# Fitting a minibinder to a fungal nucleoside diphosphate kinase

A surface that mixes oily side chains, exposed backbone and charges of both signs poses an awkward problem: a binder has to cover the nonpolar parts without stranding polar groups away from water. Here that surface belongs to nucleoside diphosphate kinase from Agaricomycotina, and the design is a 90-residue minibinder. All structures are predicted, and the binding outcomes are computed from them rather than measured.

Target sequence: MSTSRTDILISIKPEHMARIVSRVKDHEFRGYLIPPTVERMWFYVSSPQQSLAYVARVSGPKKPGELSTDGQGNAEFNAMNTGEKAGYAYEVLRLWEIKRPLGLERMRRECGAGAPRRWVWLKRAVREAVGEEGEWERLF

Starting binder: MARLANTNLSRRERRRVVARLIREDLAAFRAEEGRRRGLRGPLPVAEVDSELMFAFVQAFHRRYGVPKGEAYNVYMDVADEVYEEELAAR

Predicted complex (target, then binder):
């Protein structure tokens, strides 16, 4: 309720997150459509890290042919010739590192939130537990 | 190349077959990548980056004739399952 339909908690594998941090990868690729009202992805980094550690401002969903940068996988995504359903891509426009990552045990105990399988709407308690944007490190 | 293009499977049956083929081919793909990198085992599925994933999808499409979008969609589910299996094995 407090975070309307603009923010989602979403899982990412540590190796993929590292590629976003290093800017080798500038798009997140998913097989599913994320609601176009979503403006921010809150990245829960899966095992072994098991913590909410990054916040990203993201684009709306992009289809093959729409990626204009040369990040890892973009050319291949654009080359998917699908007159049918295709995957979706979400550009990571801005990225912050949460200085005190919110670990899974704290998410469960303090927020009533578990690790998402894919994505869930961001709960108010989770949003409040990670502090404010001024308390995060902007990476780009 | 046209293996699945000649079947009269239901949507559910087709997805099941495609998932099985992707799982088998992905295991082989990861084993070869592991060898190329000098690993003692297959490349962990989490190390299959976007470039490798799309290369796999293109090869799978060429081998079985499954449209790239369909293969990509099923791949994402299979990769998540394999990831969970790898975590459980640790």
């Amino acid at each position: 309720m407090s975070t309307s339909r603009t923010d989602i908690l979403i899982s990412i594998k540590p190796e993929h997150m590292a590629r976003i941090v290093s800017r080798v990868k500038d798009h997140e690729f998913r097989g599913y459509l994320i609601p176009p009202t979503v403006e921010r992805m809150w990245f829960y980094v899966s095992s072994p890290q098991q913590s909410l550690a990054y916040v990203a401002r993201v684009s709306g969903p992009k289809k093959p042919g729409e990626l204009s940068t040369d990040g890892q996988g973009n050319a291949e995504f654009n080359a998917m010739n699908t007159g049918e359903k295709a995957g979706y891509a979400y550009e990571v426009l801005r990225l912050w590192e949460i200085k005190r990552p919110l670990g899974l045990e704290r998410m469960r105990r303090e927020c009533g939130a578990g690790a998402p399988r894919r994505w869930v709407w961001l709960k108010r308690a989770v949003r409040e537990a990670v502090g404010e944007e001024g308390e995060w490190e902007r990476l780009f | 190349m046209a293996r699945l293009a000649n079947t009269n499977l239901s949507r559910r049956e087709r997805r099941r077959v495609v998932a099985r083929l992707i799982r088998e081919d992905l295991a082989a793909f990861r084993a070869e990548e592991g060898r190329r990198r000098g690993l003692r085992g297959p490349l962990p599925v989490a190390e299959v980056d976007s470039e490798l994933m799309f290369a796999f999808v293109q090869a799978f499409h060429r081998r079985y004739g499954v449209p790239k979008g369909e293969a990509y969609n099923v791949y994402m589910d299979v990769a998540d399952e394999v990831y969970e299996e790898e975590l459980a094995a640790r």

Each variant makes one or two swaps in the incumbent, the best design so far, and is compared with it.

## Y75L

Binder Tyr75, in helix 3, has no steady contact with the target. Can leucine take its place?

Prediction: The variant is expected to bind more weakly, and the starting design stays. No reliable pose emerges. Contacts don't explain this, though the ring may support the binder's own fold.

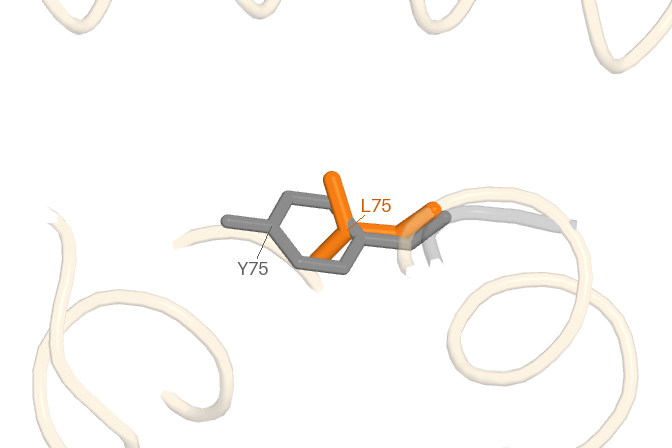
Y75L laid onto the earlier pose, with the old side chain gray and the new one orange; target residues, blue in close-ups, are too distant to appear. Throughout, dashed lines are the polar contacts of just the one model drawn; only those that persist from model to model count as bonds in the text.

## Y72F

Binder Tyr72, in helix 3, hydrogen-bonds to the backbone of target Arg30 and rests against Arg30, Gly31, Met80 and Gly87. What happens without its hydroxyl?

Prediction: Binding is computed to be far tighter, making this the incumbent. Phe72 trades target Met80 for Phe29, while binder Lys68 picks up Met80. Binder Met76 slips off target Phe29, and binder Tyr83 loses its hydrogen bond to target Ser46. A wholly nonpolar ring probably settles better beside Phe29.

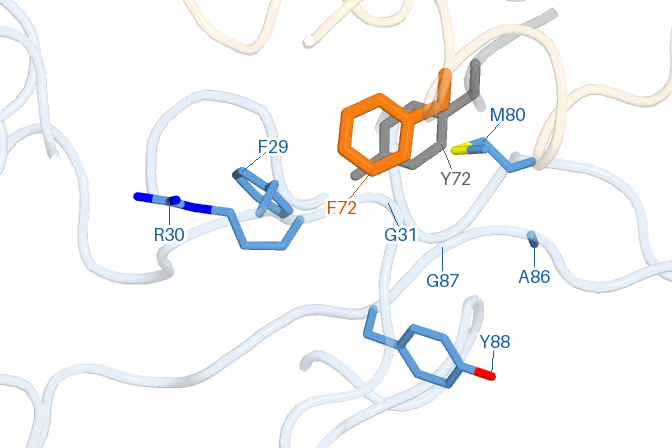
Y72F among target Phe29, Arg30, Gly31, Met80 and Gly87.

## A46D

In the incumbent, loop residue Ala46 touches target Glu15, and its backbone hydrogen-bonds to target Arg19. How does aspartate fare here?

Prediction: This variant is predicted to bind far more weakly, so alanine stays. The complex has no dependable arrangement, plausibly because the added carboxylate repels Glu15.

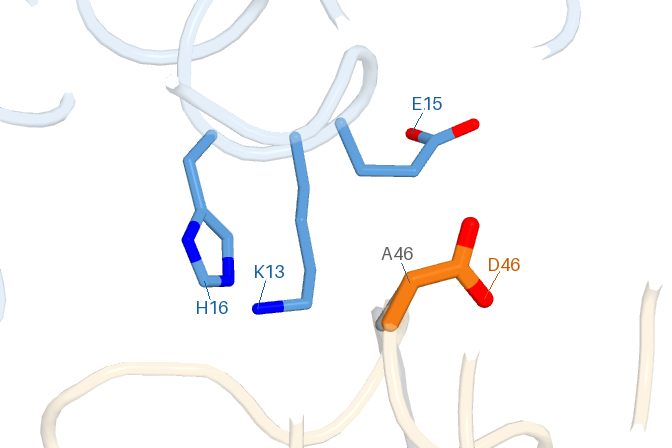
A46D beside target Lys13, Glu15 and His16.

## V48N

Binder Val48, in the same loop, only grazes target His16. What does a polar asparagine do?

Prediction: Modelled binding is weaker, and valine is retained. Asn48 grazes His16 too, so the contacts offer no explanation.

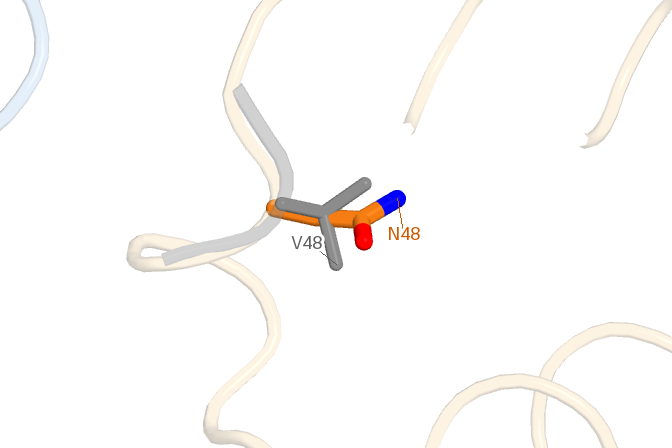
V48N, with no target residue near enough to draw.

## G69V/M76E

In helix 3, binder Gly69 shares a backbone hydrogen bond with target Lys85, while binder Met76 brushes target Phe29 and Arg30. What comes of valine and glutamate, respectively?

Prediction: The pair is predicted to bind more tightly, and both swaps carry forward. Val69 lies against target Lys85 and Ala86 in place of the backbone bond, and binder Glu76 skims the target from Phe29 to Tyr32. Binder Lys68 gains contact with target Ala86, and binder Tyr83 hydrogen-bonds to target Glu15. Added packing may help, but neither swap can be credited alone.

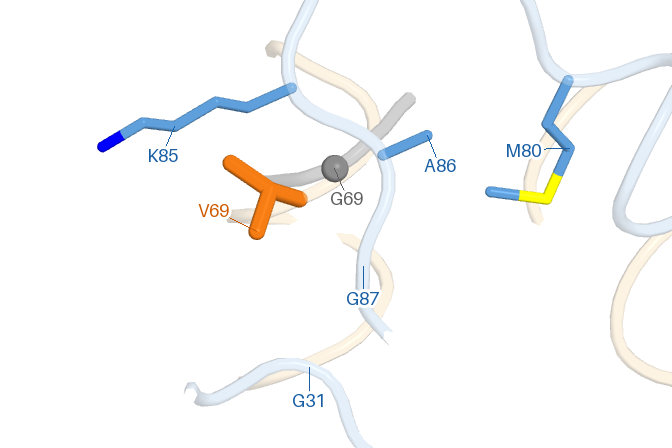
G69V near target Met80, Lys85, Ala86 and Gly87.

## E47K/Y83H

Binder loop residue Glu47 forms a salt bridge with target Arg19 but sits near the like-charged Glu15. Binder Tyr83, in helix 3, leans on target Lys13 and hydrogen-bonds to Glu15 and the Ser47 backbone. How do lysine and histidine compare?

Prediction: Together they are expected to bind more weakly, and the incumbent stands. Lys47 hardly reaches Glu15, and His83 keeps only the Ser47 bond. Binder Ala46 loses its contacts too. These losses apparently outweigh new contacts from binder Glu84 and Leu87 to target Ser47 and Pro48.

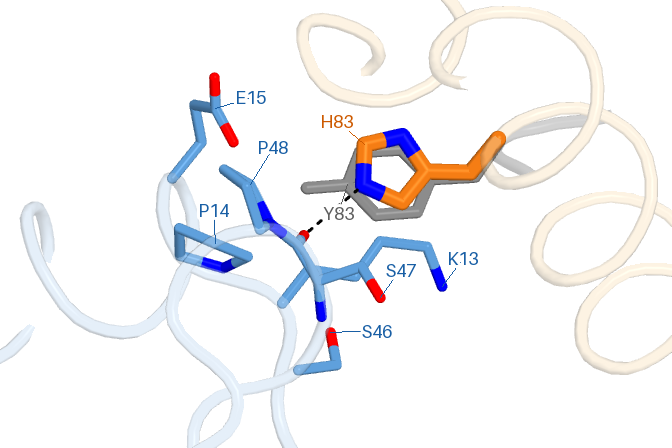
Y83H with target Lys13, Glu15, Ser46, Ser47 and Pro48.

## N73Y/E84Q

Binder Asn73 sits against target Gly31 and hydrogen-bonds to its backbone. Farther along helix 3, binder Glu84 scarcely meets target Ser47. What if they become tyrosine and glutamine?

Prediction: Computed binding is far weaker, with no trustworthy pose, and neither swap is kept. A bulky ring may not fit against Gly31, although the two effects cannot be separated.

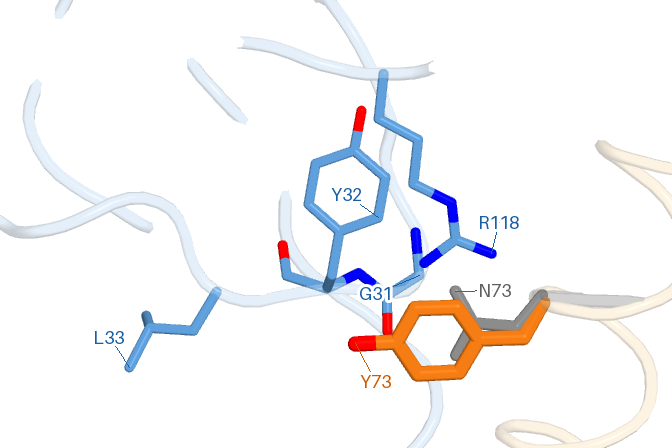
N73Y laid onto the earlier pose, near target Gly31, Tyr32, Leu33 and Arg118.

## E51R

Binder Glu51, in helix 2, lies against the target's Glu76, another acid. What does reversing the binder's charge do?

Prediction: With arginine the design is predicted to bind more tightly, and it becomes the incumbent. Arg51 still touches target Glu76. No salt bridge appears, so relief of repulsion is the likely reason.

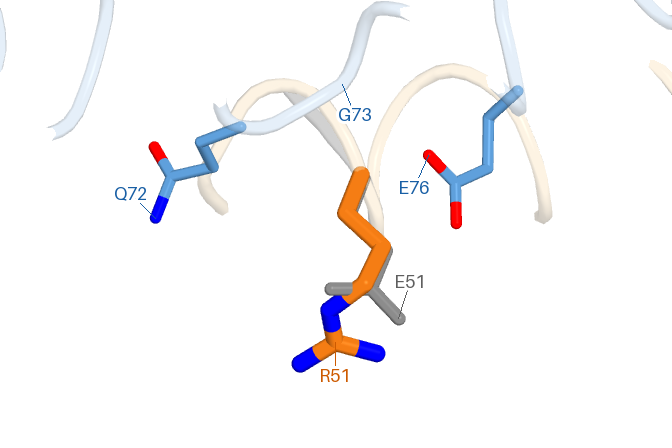
E51R beside target Gln72, Gly73 and Glu76.

## A46Y/N73Q

Binder Ala46 meets target Glu15 and Arg19, and binder Asn73 bonds to the backbone of target Gly31. How do the larger tyrosine and glutamine fare?

Prediction: Modelled binding is about the same, so the incumbent remains. Tyr46 and Gln73 reproduce the old contacts. The bond to Arg19 uses the binder's backbone, and glutamine retains an amide, which may explain the tolerance.

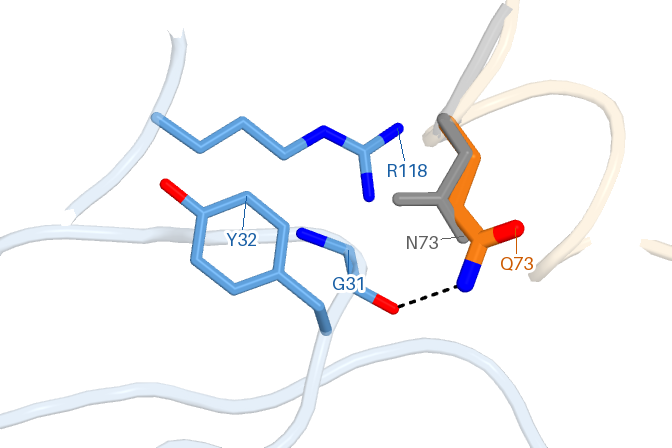
N73Q with target Gly31, Tyr32 and Arg118.

## E47W

Binder Glu47 pairs its charge with target Arg19. What follows if tryptophan replaces it?

Prediction: Expected binding hardly changes, and glutamate stays. Trp47 makes only glancing contact with Arg19. The salt bridge seems to contribute little overall, perhaps because water competes for both charges.

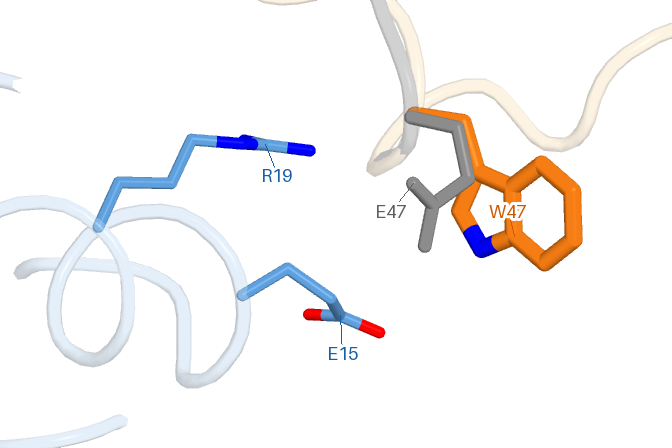
E47W near target Glu15 and Arg19.

## N73Q/E76Q

In the incumbent, binder Asn73 and Glu76 both hydrogen-bond to the backbone of target Gly31, and the glutamate also rests on target Arg30. What does glutamine at both positions do?

Prediction: The variant is computed to bind about as tightly and is not adopted. Both glutamines preserve those contacts, and Gln76 adds a bond to the backbone of target Phe29. Binder position 76 apparently does not need a negative charge.

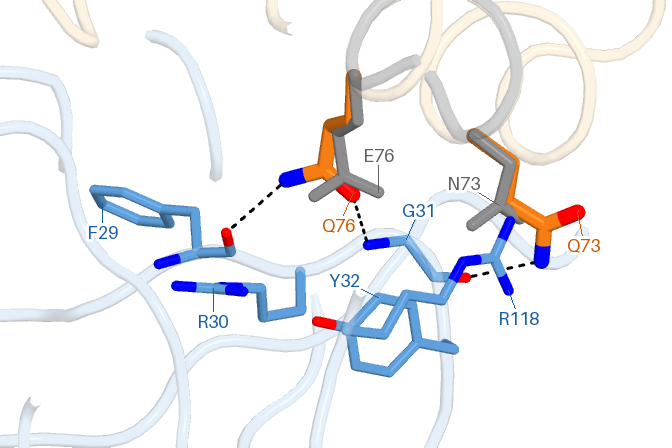
N73Q and E76Q along target Phe29, Arg30, Gly31 and Tyr32.

## F54N

Binder Phe54, in helix 2, nestles among target Phe29, Glu76, Phe77 and Met80. Can asparagine stand in?

Prediction: Far weaker binding is predicted, so phenylalanine stays. The binder cannot be placed with confidence. A small polar amide probably leaves this largely oily patch poorly covered.

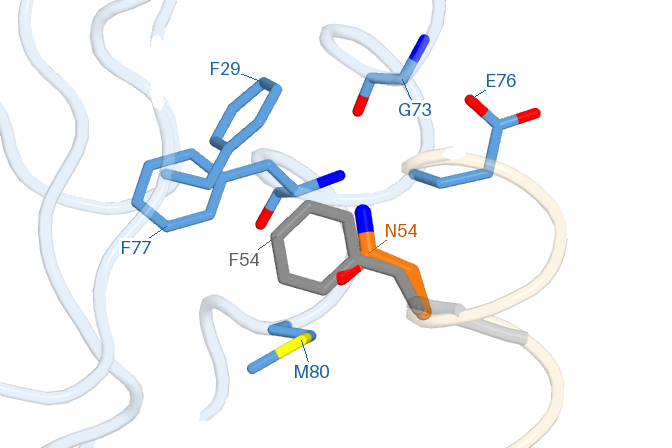
F54N laid onto the earlier pose, among target Phe29, Glu76, Phe77 and Met80.

## A46H/K68F

Binder Ala46 contacts target Glu15 and Arg19. Binder Lys68, in helix 3, lies along target Met80, Glu84 and Ala86, with hydrogen bonds to Thr82, the Met80 backbone and, through its own backbone, Glu84. What do histidine and phenylalanine bring?

Prediction: This pair is modelled to bind more weakly and is set aside. His46 keeps alanine's contacts, while Phe68 touches Met80 and Ala86 without hydrogen bonds. Binder Gln58 loses target Met80, and binder Phe54 gains target Gly73. The missing lysine bonds are a plausible cause, but that swap is not tested alone.

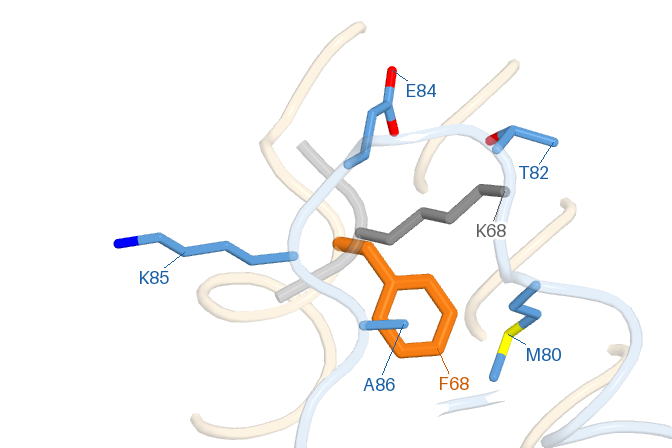
K68F beside target Met80, Thr82, Glu84 and Ala86.

## P67A/E76K

Binder loop residue Pro67 just brushes target Glu84, while binder Glu76 engages target Arg30 and Gly31. How does the design respond to alanine and lysine?

Prediction: It is expected to bind far more weakly, and the incumbent holds. No convincing pose forms. Lysine might be repelled by Arg30, or losing proline might loosen the loop leading into helix 3.

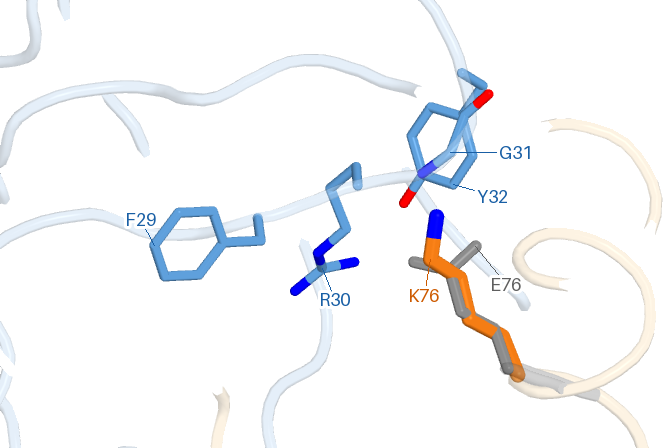
E76K laid onto the earlier pose, by target Phe29, Arg30, Gly31 and Tyr32.

## R51Y/F54V

Binder Arg51 touches target Glu76, and binder Phe54 covers the patch around target Phe29, Phe77 and Met80. What happens with tyrosine and valine?

Prediction: Predicted binding is far weaker, and both swaps are dropped. The pose is uncertain. Valine may be too short for the patch and is less suited to a helix, though losing arginine could also contribute.

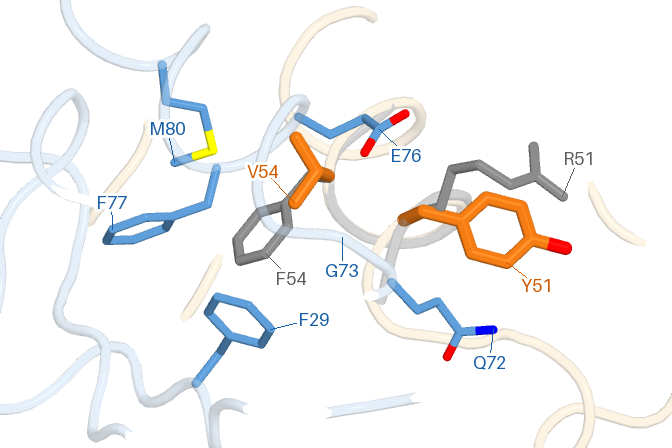
R51Y and F54V laid onto the earlier pose, facing target Phe29, Glu76, Phe77 and Met80.

## D80I

Binder Asp80, in helix 3, makes a salt bridge with target Lys13. How does isoleucine compare?

Prediction: The variant is computed to bind more weakly, leaving aspartate in place. Ile80 scarcely reaches Lys13 and cannot balance its charge, which likely accounts for the loss.

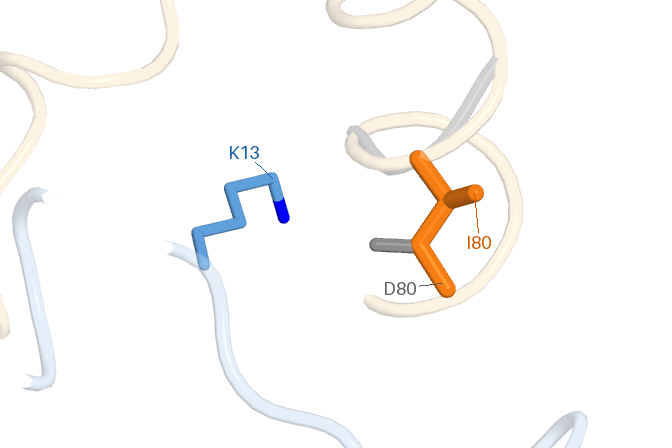
D80I next to target Lys13.

## F54L

Binder Phe54 presses its ring against target Phe29, Glu76, Phe77 and Met80. What about leucine here?

Prediction: Modelled binding is essentially level, and the incumbent stays. Leu54 keeps target Phe29, Glu76 and Phe77, exchanging Met80 for Gly73. Nonpolar bulk seems to matter more than aromaticity.

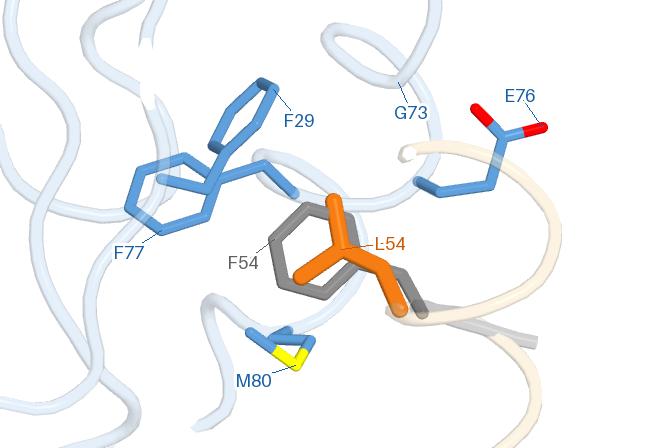
F54L among target Phe29, Gly73, Glu76, Phe77 and Met80.

## S50D

Binder Ser50, in helix 2, hydrogen-bonds to target Lys25 and touches Phe29. Does aspartate change the picture?

Prediction: Little difference in binding is expected, so serine remains. Asp50 forms a salt bridge with Lys25 and still meets Phe29. The cost of partly removing a charge from water may cancel the attraction.

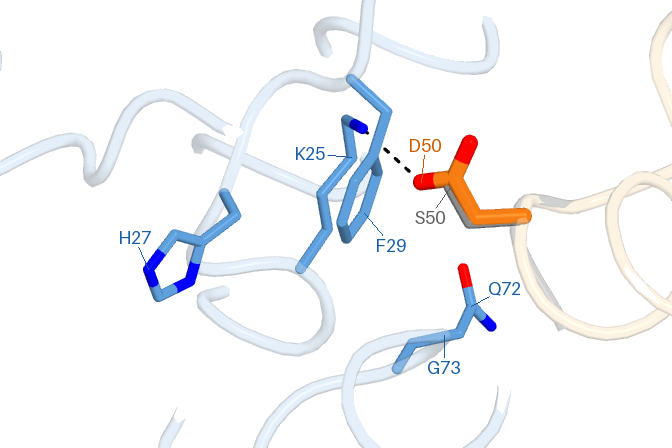
S50D with target Lys25, His27, Phe29 and Gln72.

## Y72F/G69V/M76E/E51R

The best design overall carries these four swaps. It has a confidently modelled interface and is predicted to bind far more tightly than the start.

Final binder: MARLANTNLSRRERRRVVARLIREDLAAFRAEEGRRRGLRGPLPVAEVDSRLMFAFVQAFHRRYGVPKVEAFNVYEDVADEVYEEELAAR

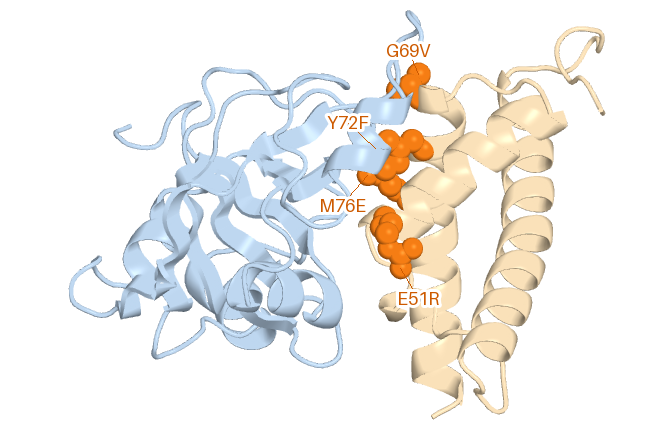
The whole final complex, with the target pale blue, the binder pale orange and side chains that differ from the start as orange spheres.

## What this target wants from a binder

The predictions favor a nonpolar center around target Phe29. Binder position 54 suits phenylalanine or leucine, and position 72 strongly prefers phenylalanine to tyrosine.

Around that center, they favor polar groups that reach the target's backbone: asparagine or glutamine at binder position 73, glutamate or glutamine at 76, and probably lysine at 68. Binder Val69 adds packing, although its benefit is seen only together with M76E.

Charge preferences are local. Binder Asp80 is favored opposite target Lys13, and binder Arg51 over an acid opposite target Glu76, whereas salt bridges from binder positions 47 and 50 appear optional.

On the binder, the predictions argue against acids at 46 and 51, a small polar residue at 54 and, less certainly because they come in paired swaps, tyrosine at 73 and lysine at 76. They also favor keeping Val48 and Tyr75, even though these make little or no contact with the target.